# Antibody variants against a Paucilactobacillus lipoyl-binding domain

An isoleucine stood out in the acidic tail of the target, a lipoyl-binding domain-containing protein from Paucilactobacillus. Both chains of the starting antibody Fv rested against this hydrophobic side chain. Every structure and outcome here came from computation, and nothing was measured.

Target sequence: MNTKQINALITQLKKIDFSHARIKIDDFELEIDRDGHQQSTELGVEFISSPMIGIFHQNQQPVMVGESVESATVLGQIESMKLYNELLAGFNGQVKKVLVNDGDAVEFGQNLFEIELNEDIAE

Starting design: VH: QVQLQESGPGLVKPSQTLSLTCSFSGFSSPFSEIEAGWIRQPSGKGLEWLAYILLKDVTLYNPSLKSRLTISKDTSKNQVSLKITSVTAADTAVYFCARLKQRVLNYWGQGTLVTVSS VL: DIQMTQSTSSLSASVGDRVTITCRASQRILNNLAWYQQKPGKAVKLLIYYGSRLMSGVPSRFSGSGSGTDYTLTISSLQQEDFATYFCQQSFNLPSTFGQGTKLEIK

The predicted pose of the binder on its target:
């Protein structure tokens, strides 16, 4: 199969609801796994992004993967122009990833934490 | 069905304390896990956020109203309350309560009008 | 404080029209934006959250788009029940702030 035919196949596959597909045409083989296509009821995952350029500072007791957090939980501080700005979680859930180290330079919009939300908005 | 219902005095005299109550019903979560807020709308004007009450009774207030605000939660009555001290005509507005979930106000009450007048 | 600006205070349209309502933040808010519908004497209704996610039970003719500072609410085919006032809200920084509203009126 040529590139044009492969693109057409991929376009058609996007229209079909599947979790796993295996396609063999002559000596061409394609195997695709597709996550999350039927998981609209699962709890979401959201990032905590830096609101400014600065230096990230951990808490005295650093926030760890697996830790439960609430909207008002302080995840750390962003130092900018000699001012320390608290970074609040803003969500109720569990820390899934920590994407920043103590003393790291951070930029606006840089993802610092990943939080798995414990309830969906519609609930 | 989720429902929020504001209750207020209707009319309050200047310098008095305005007290508002919001009753919650139809939620599947325990009321102890419900976060809430108050928003007001003066006539012909936009919405103004007043306060949030978060888990473990953590409170956040709009700094423009300084320390005049108190938000509280009564889990035995499924109620959230707001007090505004030393009211003036500028506090005349429709007051809404809302459920806060994951940074979003997903359910609101119908609002209650409070008029501050002599 | 982050100022939210809805430059159009009033908009006239007919049933079946495609309508767009715009909202601009005074700084980037990273999709921390919600759209609400307000009708007199009724509870305010959440339509769109996180910039583009449709709240459960809201008709699919409503959609949200945008990023950074510029956001839009679109009604793809206006219905009679859609005549209302629409507000945006940022939840990126405290104090949380709202746009002034756009009143959608029947032409």
């Amino acid at each position: 199969m040529n590139t044009k035919q492969i693109n057409a196949l991929i376009t058609q596959l996007k229209k079909i609801d599947f979790s796993h597909a295996r396609i063999k045409i002559d000596d061409f083989e394609l195997e695709i796994d597709r996550d999350g296509h039927q998981q609209s009821t699962e709890l979401g995952v959201e990032f905590i992004s830096s609101p400014m350029i600065g230096i990230f500072h951990q808490n005295q007791q650093p926030v760890m993967v697996g830790e439960s957090v609430e909207s008002a939980t302080v995840l750390g501080q962003i130092e900018s122009m000699k001012l320390y700005n608290e970074l609040l979680a803003g969500f109720n859930g569990q820390v899934k990833k920590v994407l920043v180290n103590d003393g790291d330079a951070v930029e606006f919009g840089q993802n610092l934490f990943e939080i798995e939300l414990n309830e969906d908005i519609a609930e | 069905q989720v429902q929020l219902q504001e209750s207020g005095p209707g009319l309050v005299k200047p310098s008095q304390t305005l007290s508002l109550t919001c009753s919650f019903s139809g939620f599947s979560s325990p009321f102890s896990e419900i976060e809430a807020g108050w928003i007001r709308q003066p006539s012909g004007k936009g919405l103004e956020w007043l306060a949030y009450i978060l888990l473990k009774d953590v409170t956040l207030y709009n700094p423009s109203l300084k320390s005049r605000l108190t938000i509280s939660k009564d889990t035995s009555k499924n109620q959230v309350s707001l007090k505004i001290t030393s009211v003036t005509a500028a506090d005349t507005a429709v007051y809404f309560c809302a459920r806060l979930k994951q940074r979003v106000l997903n359910y609101w009450g119908q609002g209650t009008l409070v008029t501050v007048s002599s | 404080d982050i100022q939210m600006t809805q430059s159009t205070s009033s908009l006239s349209a007919s049933v079946g029209d495609r309508v767009t309502i715009t909202c601009r933040a005074s700084q980037r808010i990273l999709n921390n934006l919600a759209w609400y519908q307000q009708k007199p004497g009724k509870a305010v209704k959440l339509l769109i959250y996180y910039g583009s996610r449709l709240m459960s039970g809201v008709p699919s003719r409503f959609s949200g788009s945008g990023s950074g500072t510029d956001y839009t609410l679109t009604i793809s085919s206006l219905q009679q029940e859609d005549f209302a006032t629409y507000f945006c809200q940022q939840s990126f920084n405290l104090p949380s702030t709202f746009g002034q509203g756009t009143k959608l009126e029947i032409k």

Numbering runs sequentially along each chain, without an antibody scheme. Each variant was compared with the working design, the best one up to that point.

Variant 1. Heavy-chain p.Arg99Lys replaced a CDR-H3 arginine that only grazed target Glu119 and Glu123. Introduced into this binder, it was a large setback for predicted binding. No reliable complex emerged. Lysine kept the charge, so arginine's reach or hydrogen bonding may have mattered, though such faint contacts did not explain the loss.

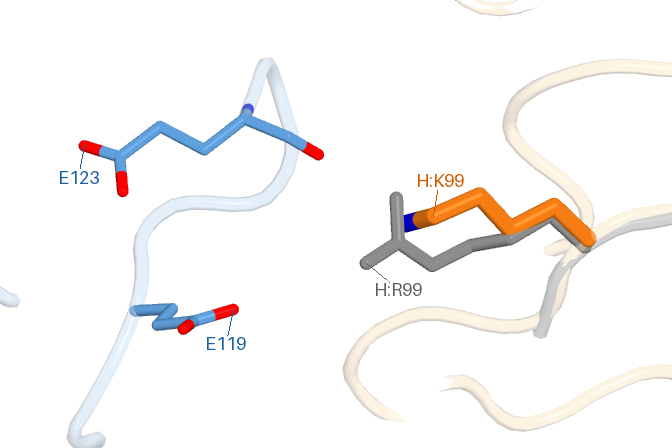
Heavy-chain p.Arg99Lys near target Glu119 and Glu123, with the old side chain gray, the new one orange and target residues blue. Throughout, dashed lines are the polar contacts of just the one model drawn; the text follows the consensus of the predictions, so the two can differ.

Variant 2. Light-chain p.Tyr49Phe removed the hydroxyl from a framework tyrosine lying against target Ile121. Relative to the working design, it seemed to strongly disfavor complex formation in the prediction. The antibody could not be placed with confidence. Since the ring remained, the packing contact alone did not account for this.

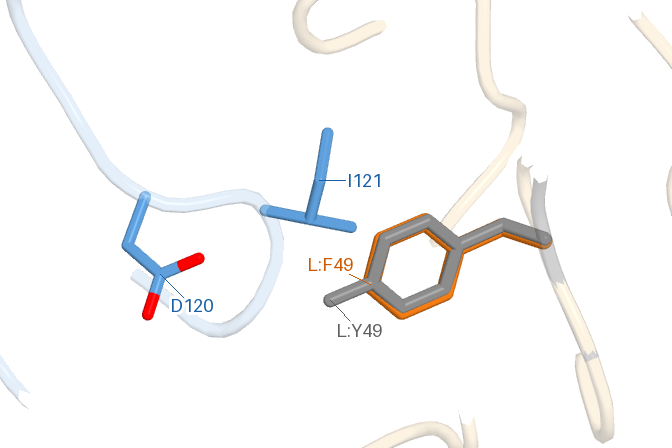
Light-chain p.Tyr49Phe, overlaid on the earlier pose beside target Asp120 and Ile121.

Variant 3. Heavy-chain p.Gln102Val changed a CDR-H3 glutamine that nestled among target Phe91, Asn92, Leu117 and Ile121 and hydrogen-bonded to the Asn92 backbone. Owing to this mutation, the modelled complex weakened greatly. Its arrangement became uncertain, probably because short, branched valine could neither reach as far nor supply that bond.

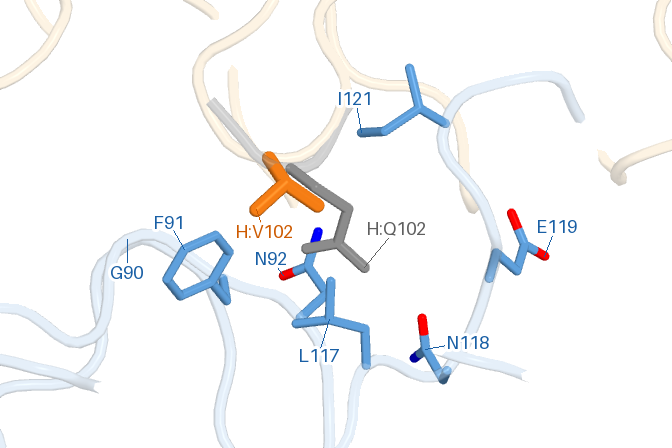
Heavy-chain p.Gln102Val, overlaid on the earlier pose among target Phe91, Asn92, Leu117 and Ile121.

Variant 4. Heavy-chain p.Asn106Leu replaced a CDR-H3 asparagine hydrogen-bonded to the backbone of target Ile121. With this mutation, predicted affinity fell sharply. No dependable binding mode remained. Leucine is similar in size but nonpolar, suggesting that the amide was what counted.

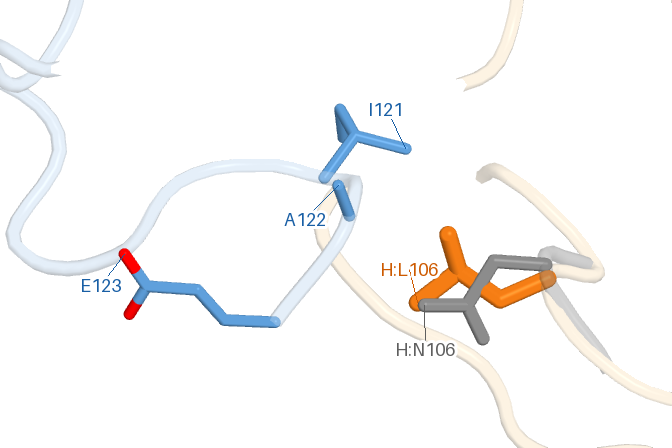
Heavy-chain p.Asn106Leu, overlaid on the earlier pose along target Ile121, Ala122 and Glu123.

Variant 5. Heavy-chain p.Arg103Asn shortened a CDR-H3 residue that hydrogen-bonded to the backbone of target Ala89 and Gly90 and lay across Gly90 and Phe91. The mutation was a setback for computed binding. The resulting placement was too uncertain to read. Asparagine, although polar, probably lacked the length to reach that backbone.

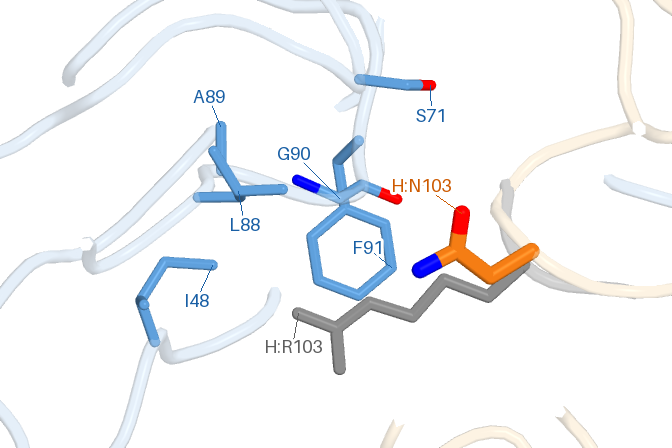
Heavy-chain p.Arg103Asn, overlaid on the earlier pose near target Ala89, Gly90 and Phe91.

Variant 6. Light-chain p.Asn32Lys altered a CDR-L1 position with no consistent target contact. Relative to the working design, it was predicted to favor complex formation. The lysine formed a salt bridge with target Glu46 and leaned on Phe91. Its length apparently brought a positive charge to the acid while its hydrocarbon stem met the ring. The mutation was carried forward.

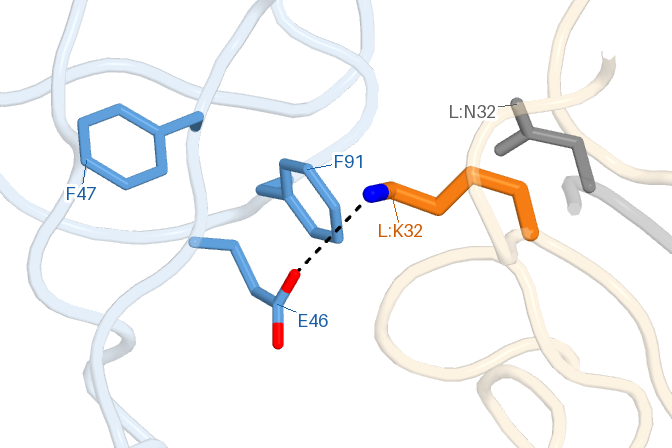
Light-chain p.Asn32Lys with target Glu46, Phe47 and Phe91.

Variant 7. Heavy-chain p.Asn106Trp put a bulky aromatic in place of the asparagine bonded to the target's Ile121 backbone. The modelled complex weakened as a result. Tryptophan touched Ile121 without that bond, and the antibody shifted. Heavy-chain Arg99 and Lys101 lost hydrogen bonds to the backbone of target Glu123, and Lys101 stopped packing against target Glu119. Together with the leucine result, this suggested a need for a small polar residue.

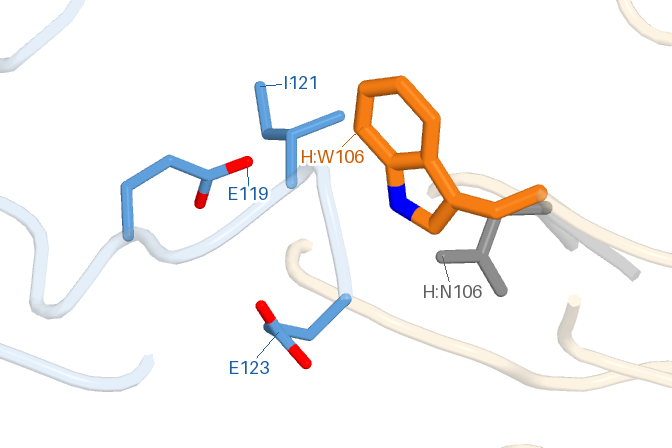
Heavy-chain p.Asn106Trp with target Glu119, Ile121 and Glu123.

Variant 8. Heavy-chain p.Arg103Gly removed the side chain that spanned target Ala89, Gly90 and Phe91. With it gone, expected affinity fell steeply. The prediction offered no trustworthy complex. Glycine gave up both packing and side-chain hydrogen bonding, and may also have loosened CDR-H3.

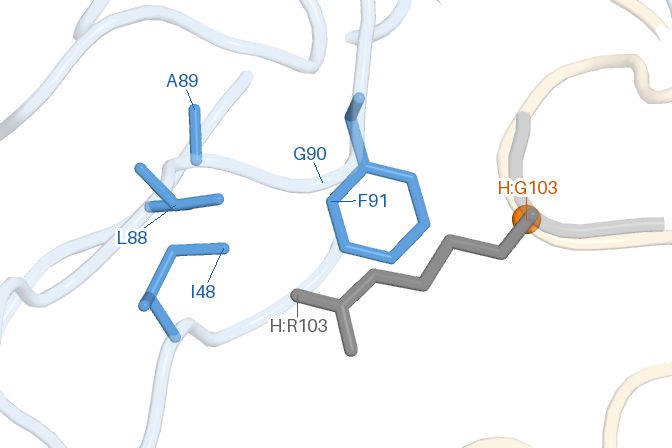
Heavy-chain p.Arg103Gly with target Ala89, Gly90 and Phe91.

Variant 9. Light-chain p.Leu30Asn exchanged a CDR-L1 leucine resting on target Gly109 for an amide. Introduced into this binder, it was an improvement for predicted binding. The asparagine hydrogen-bonded to target Ser49 and the Gly109 backbone, while light-chain Arg28 gained packing and a backbone bond at the same glycine. Elsewhere, heavy-chain Glu35 lost its bond to target Asn92, and heavy-chain Arg103 its bond to target Gly90. The better polar match apparently outweighed those losses, and the mutation joined the working design.

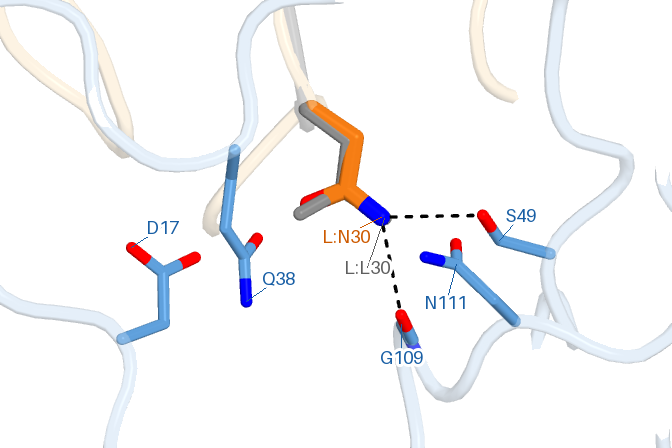
Light-chain p.Leu30Asn near target Ser49 and Gly109, with the old binder overlaid on the new pose.

Variant 10. Heavy-chain p.Leu55Arg replaced a CDR-H2 leucine that sat against target Glu70. Compared with the working design, it seemed to favor the computed complex. Arginine hydrogen-bonded to target Asn92 and formed a salt bridge with Glu119, although heavy-chain Lys101 and Gln102 lost packing against target Ile121 and Leu117, respectively. A long cation probably suited these acidic surroundings better than leucine did. This mutation was also kept.

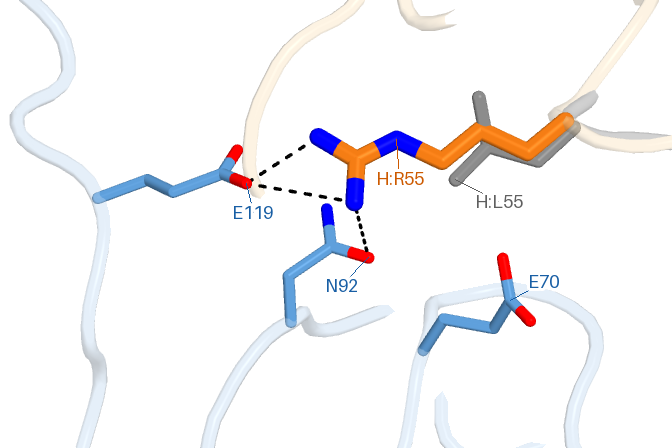
Heavy-chain p.Leu55Arg with target Glu70, Asn92 and Glu119.

Variant 11. Heavy-chain p.Lys101Arg changed a CDR-H3 lysine that touched target Glu119 and Asp120 and hydrogen-bonded to the backbone of Asp120 and Glu123. The modelled complex stayed about as strong as before. Arginine formed a salt bridge with Glu119, packed against Glu119, Ile121 and Glu123, and kept the Asp120 bond but not the one to Glu123. Heavy-chain Gln102 also gained packing against target Glu119. Gains and losses seemingly cancelled, and lysine stayed.

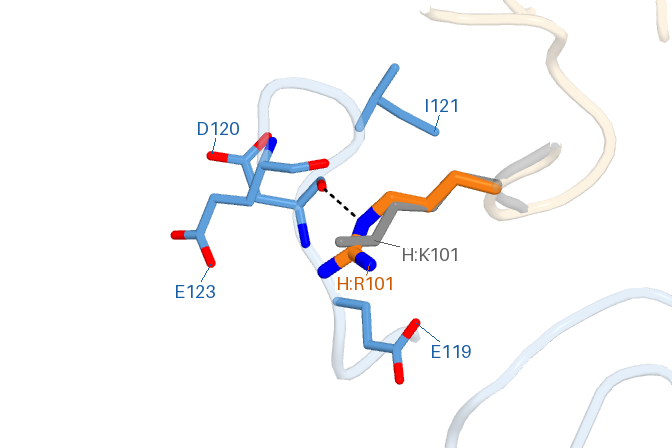
Heavy-chain p.Lys101Arg with target Glu119, Asp120, Ile121 and Glu123.

Variant 12. Heavy-chain p.Glu35Gln neutralized a CDR-H1 glutamate hydrogen-bonded to target Ser71. With this mutation, predicted affinity fell a long way. No convincing placement was found. Glutamine can also bond to serine, so that contact left the result unexplained; perhaps the charge helped organize the antibody's own loops.

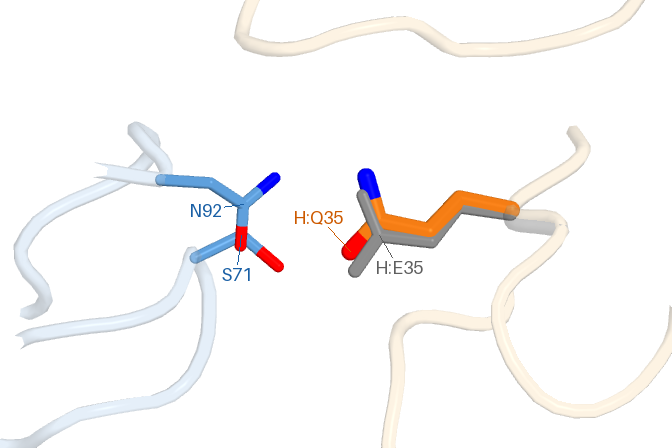
Heavy-chain p.Glu35Gln, overlaid on the earlier pose beside target Ser71 and Asn92.

Variant 13. Light-chain p.Lys32Leu replaced the lysine that paired with target Glu46, touched Phe91 and by now hydrogen-bonded to the Phe47 backbone. It was a setback for modelled binding. Leucine merely brushed Glu46 and Phe91, and light-chain Arg28 lost its packing against target Phe108 and Gly109. With both asparagine and leucine trailing lysine, charge combined with reach was the likely requirement.

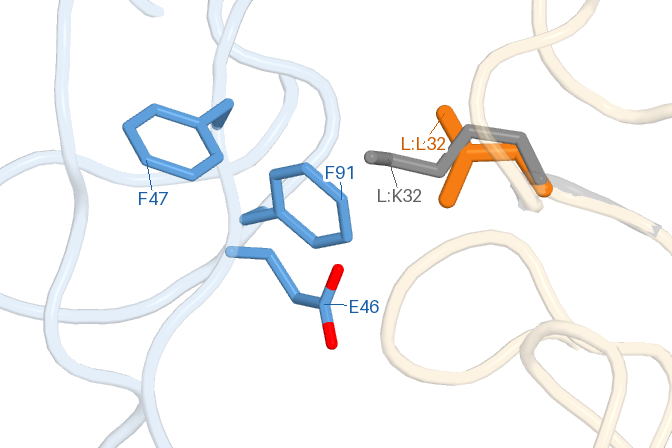
Light-chain p.Lys32Leu with target Glu46, Phe47 and Phe91.

Variant 14. Heavy-chain p.Gln102Val recurred in the updated working design, where the glutamine contacted target Phe91, Asn92 and Ile121 and bonded to the backbone of Asn92 and Glu119. Relative to that design, it was predicted to strongly disfavor complex formation. Again no reliable arrangement appeared, suggesting that gains elsewhere could not replace this long polar side chain.

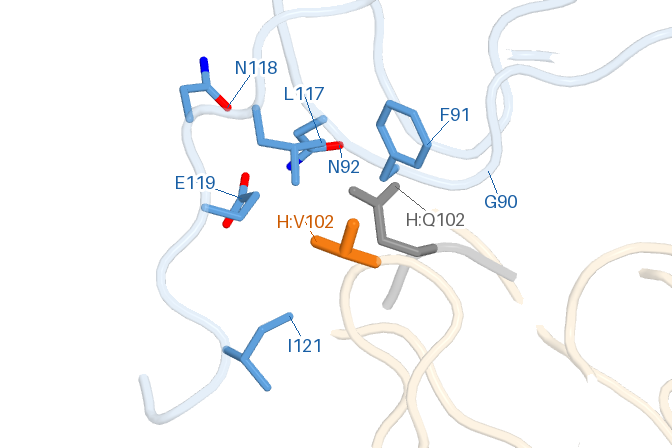
Heavy-chain p.Gln102Val with target Phe91, Asn92, Glu119 and Ile121.

Variant 15. Light-chain p.Met55Leu swapped a CDR-L2 methionine touching target Ala122 for another hydrophobic residue. The computed complex held about as well as before. Leucine met both Ile121 and Ala122, so either side chain seemed adequate here. Methionine was retained.

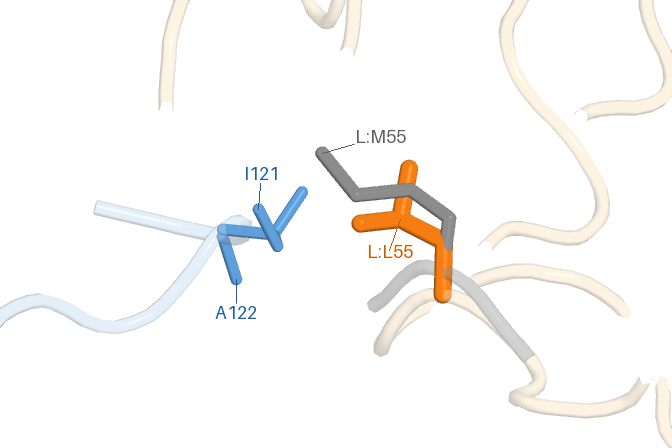
Light-chain p.Met55Leu near target Ile121 and Ala122, with the old binder overlaid on the new pose.

The best design overall was variant 10, which combined light-chain p.Asn32Lys and p.Leu30Asn with heavy-chain p.Leu55Arg. Its predicted binding was far better than that of the start, and its interface was modelled with confidence.

Final design: VH: QVQLQESGPGLVKPSQTLSLTCSFSGFSSPFSEIEAGWIRQPSGKGLEWLAYILRKDVTLYNPSLKSRLTISKDTSKNQVSLKITSVTAADTAVYFCARLKQRVLNYWGQGTLVTVSS VL: DIQMTQSTSSLSASVGDRVTITCRASQRINNKLAWYQQKPGKAVKLLIYYGSRLMSGVPSRFSGSGSGTDYTLTISSLQQEDFATYFCQQSFNLPSTFGQGTKLEIK

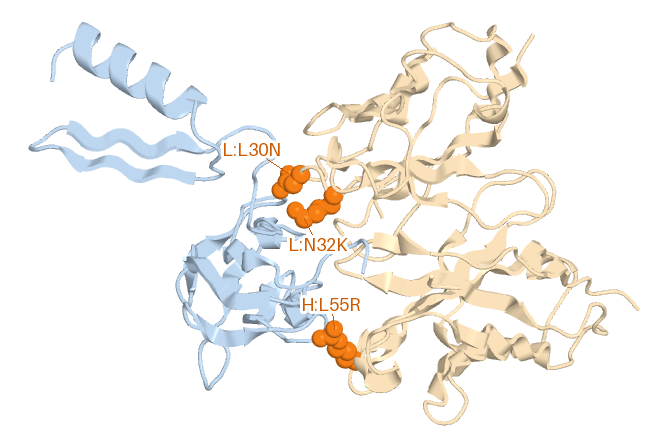
The whole final complex, with the target pale blue, the binder pale orange and side chains that differ from the start as orange spheres.

Against this target, the predictions favored long positive side chains within reach of its acids: light-chain Lys32 for target Glu46, and heavy-chain Arg55 for target Glu119. They also favored polar side chains of the length needed to meet exposed backbone. Heavy-chain Gln102, Arg103 and Asn106 did this around the target's Phe91 loop and Ile121 tail, and light-chain Asn30 did it at target Gly109.

There was some freedom at heavy-chain 101, which accepted lysine or arginine, and at light-chain 55, which accepted methionine or leucine. The predictions argued against shortening heavy-chain Arg103 or putting hydrophobic residues at heavy-chain 102, heavy-chain 106 or light-chain 32. They also favored leaving heavy-chain Glu35, heavy-chain Arg99 and light-chain Tyr49 alone, since even close chemical relatives fared far worse at these modest-looking contacts.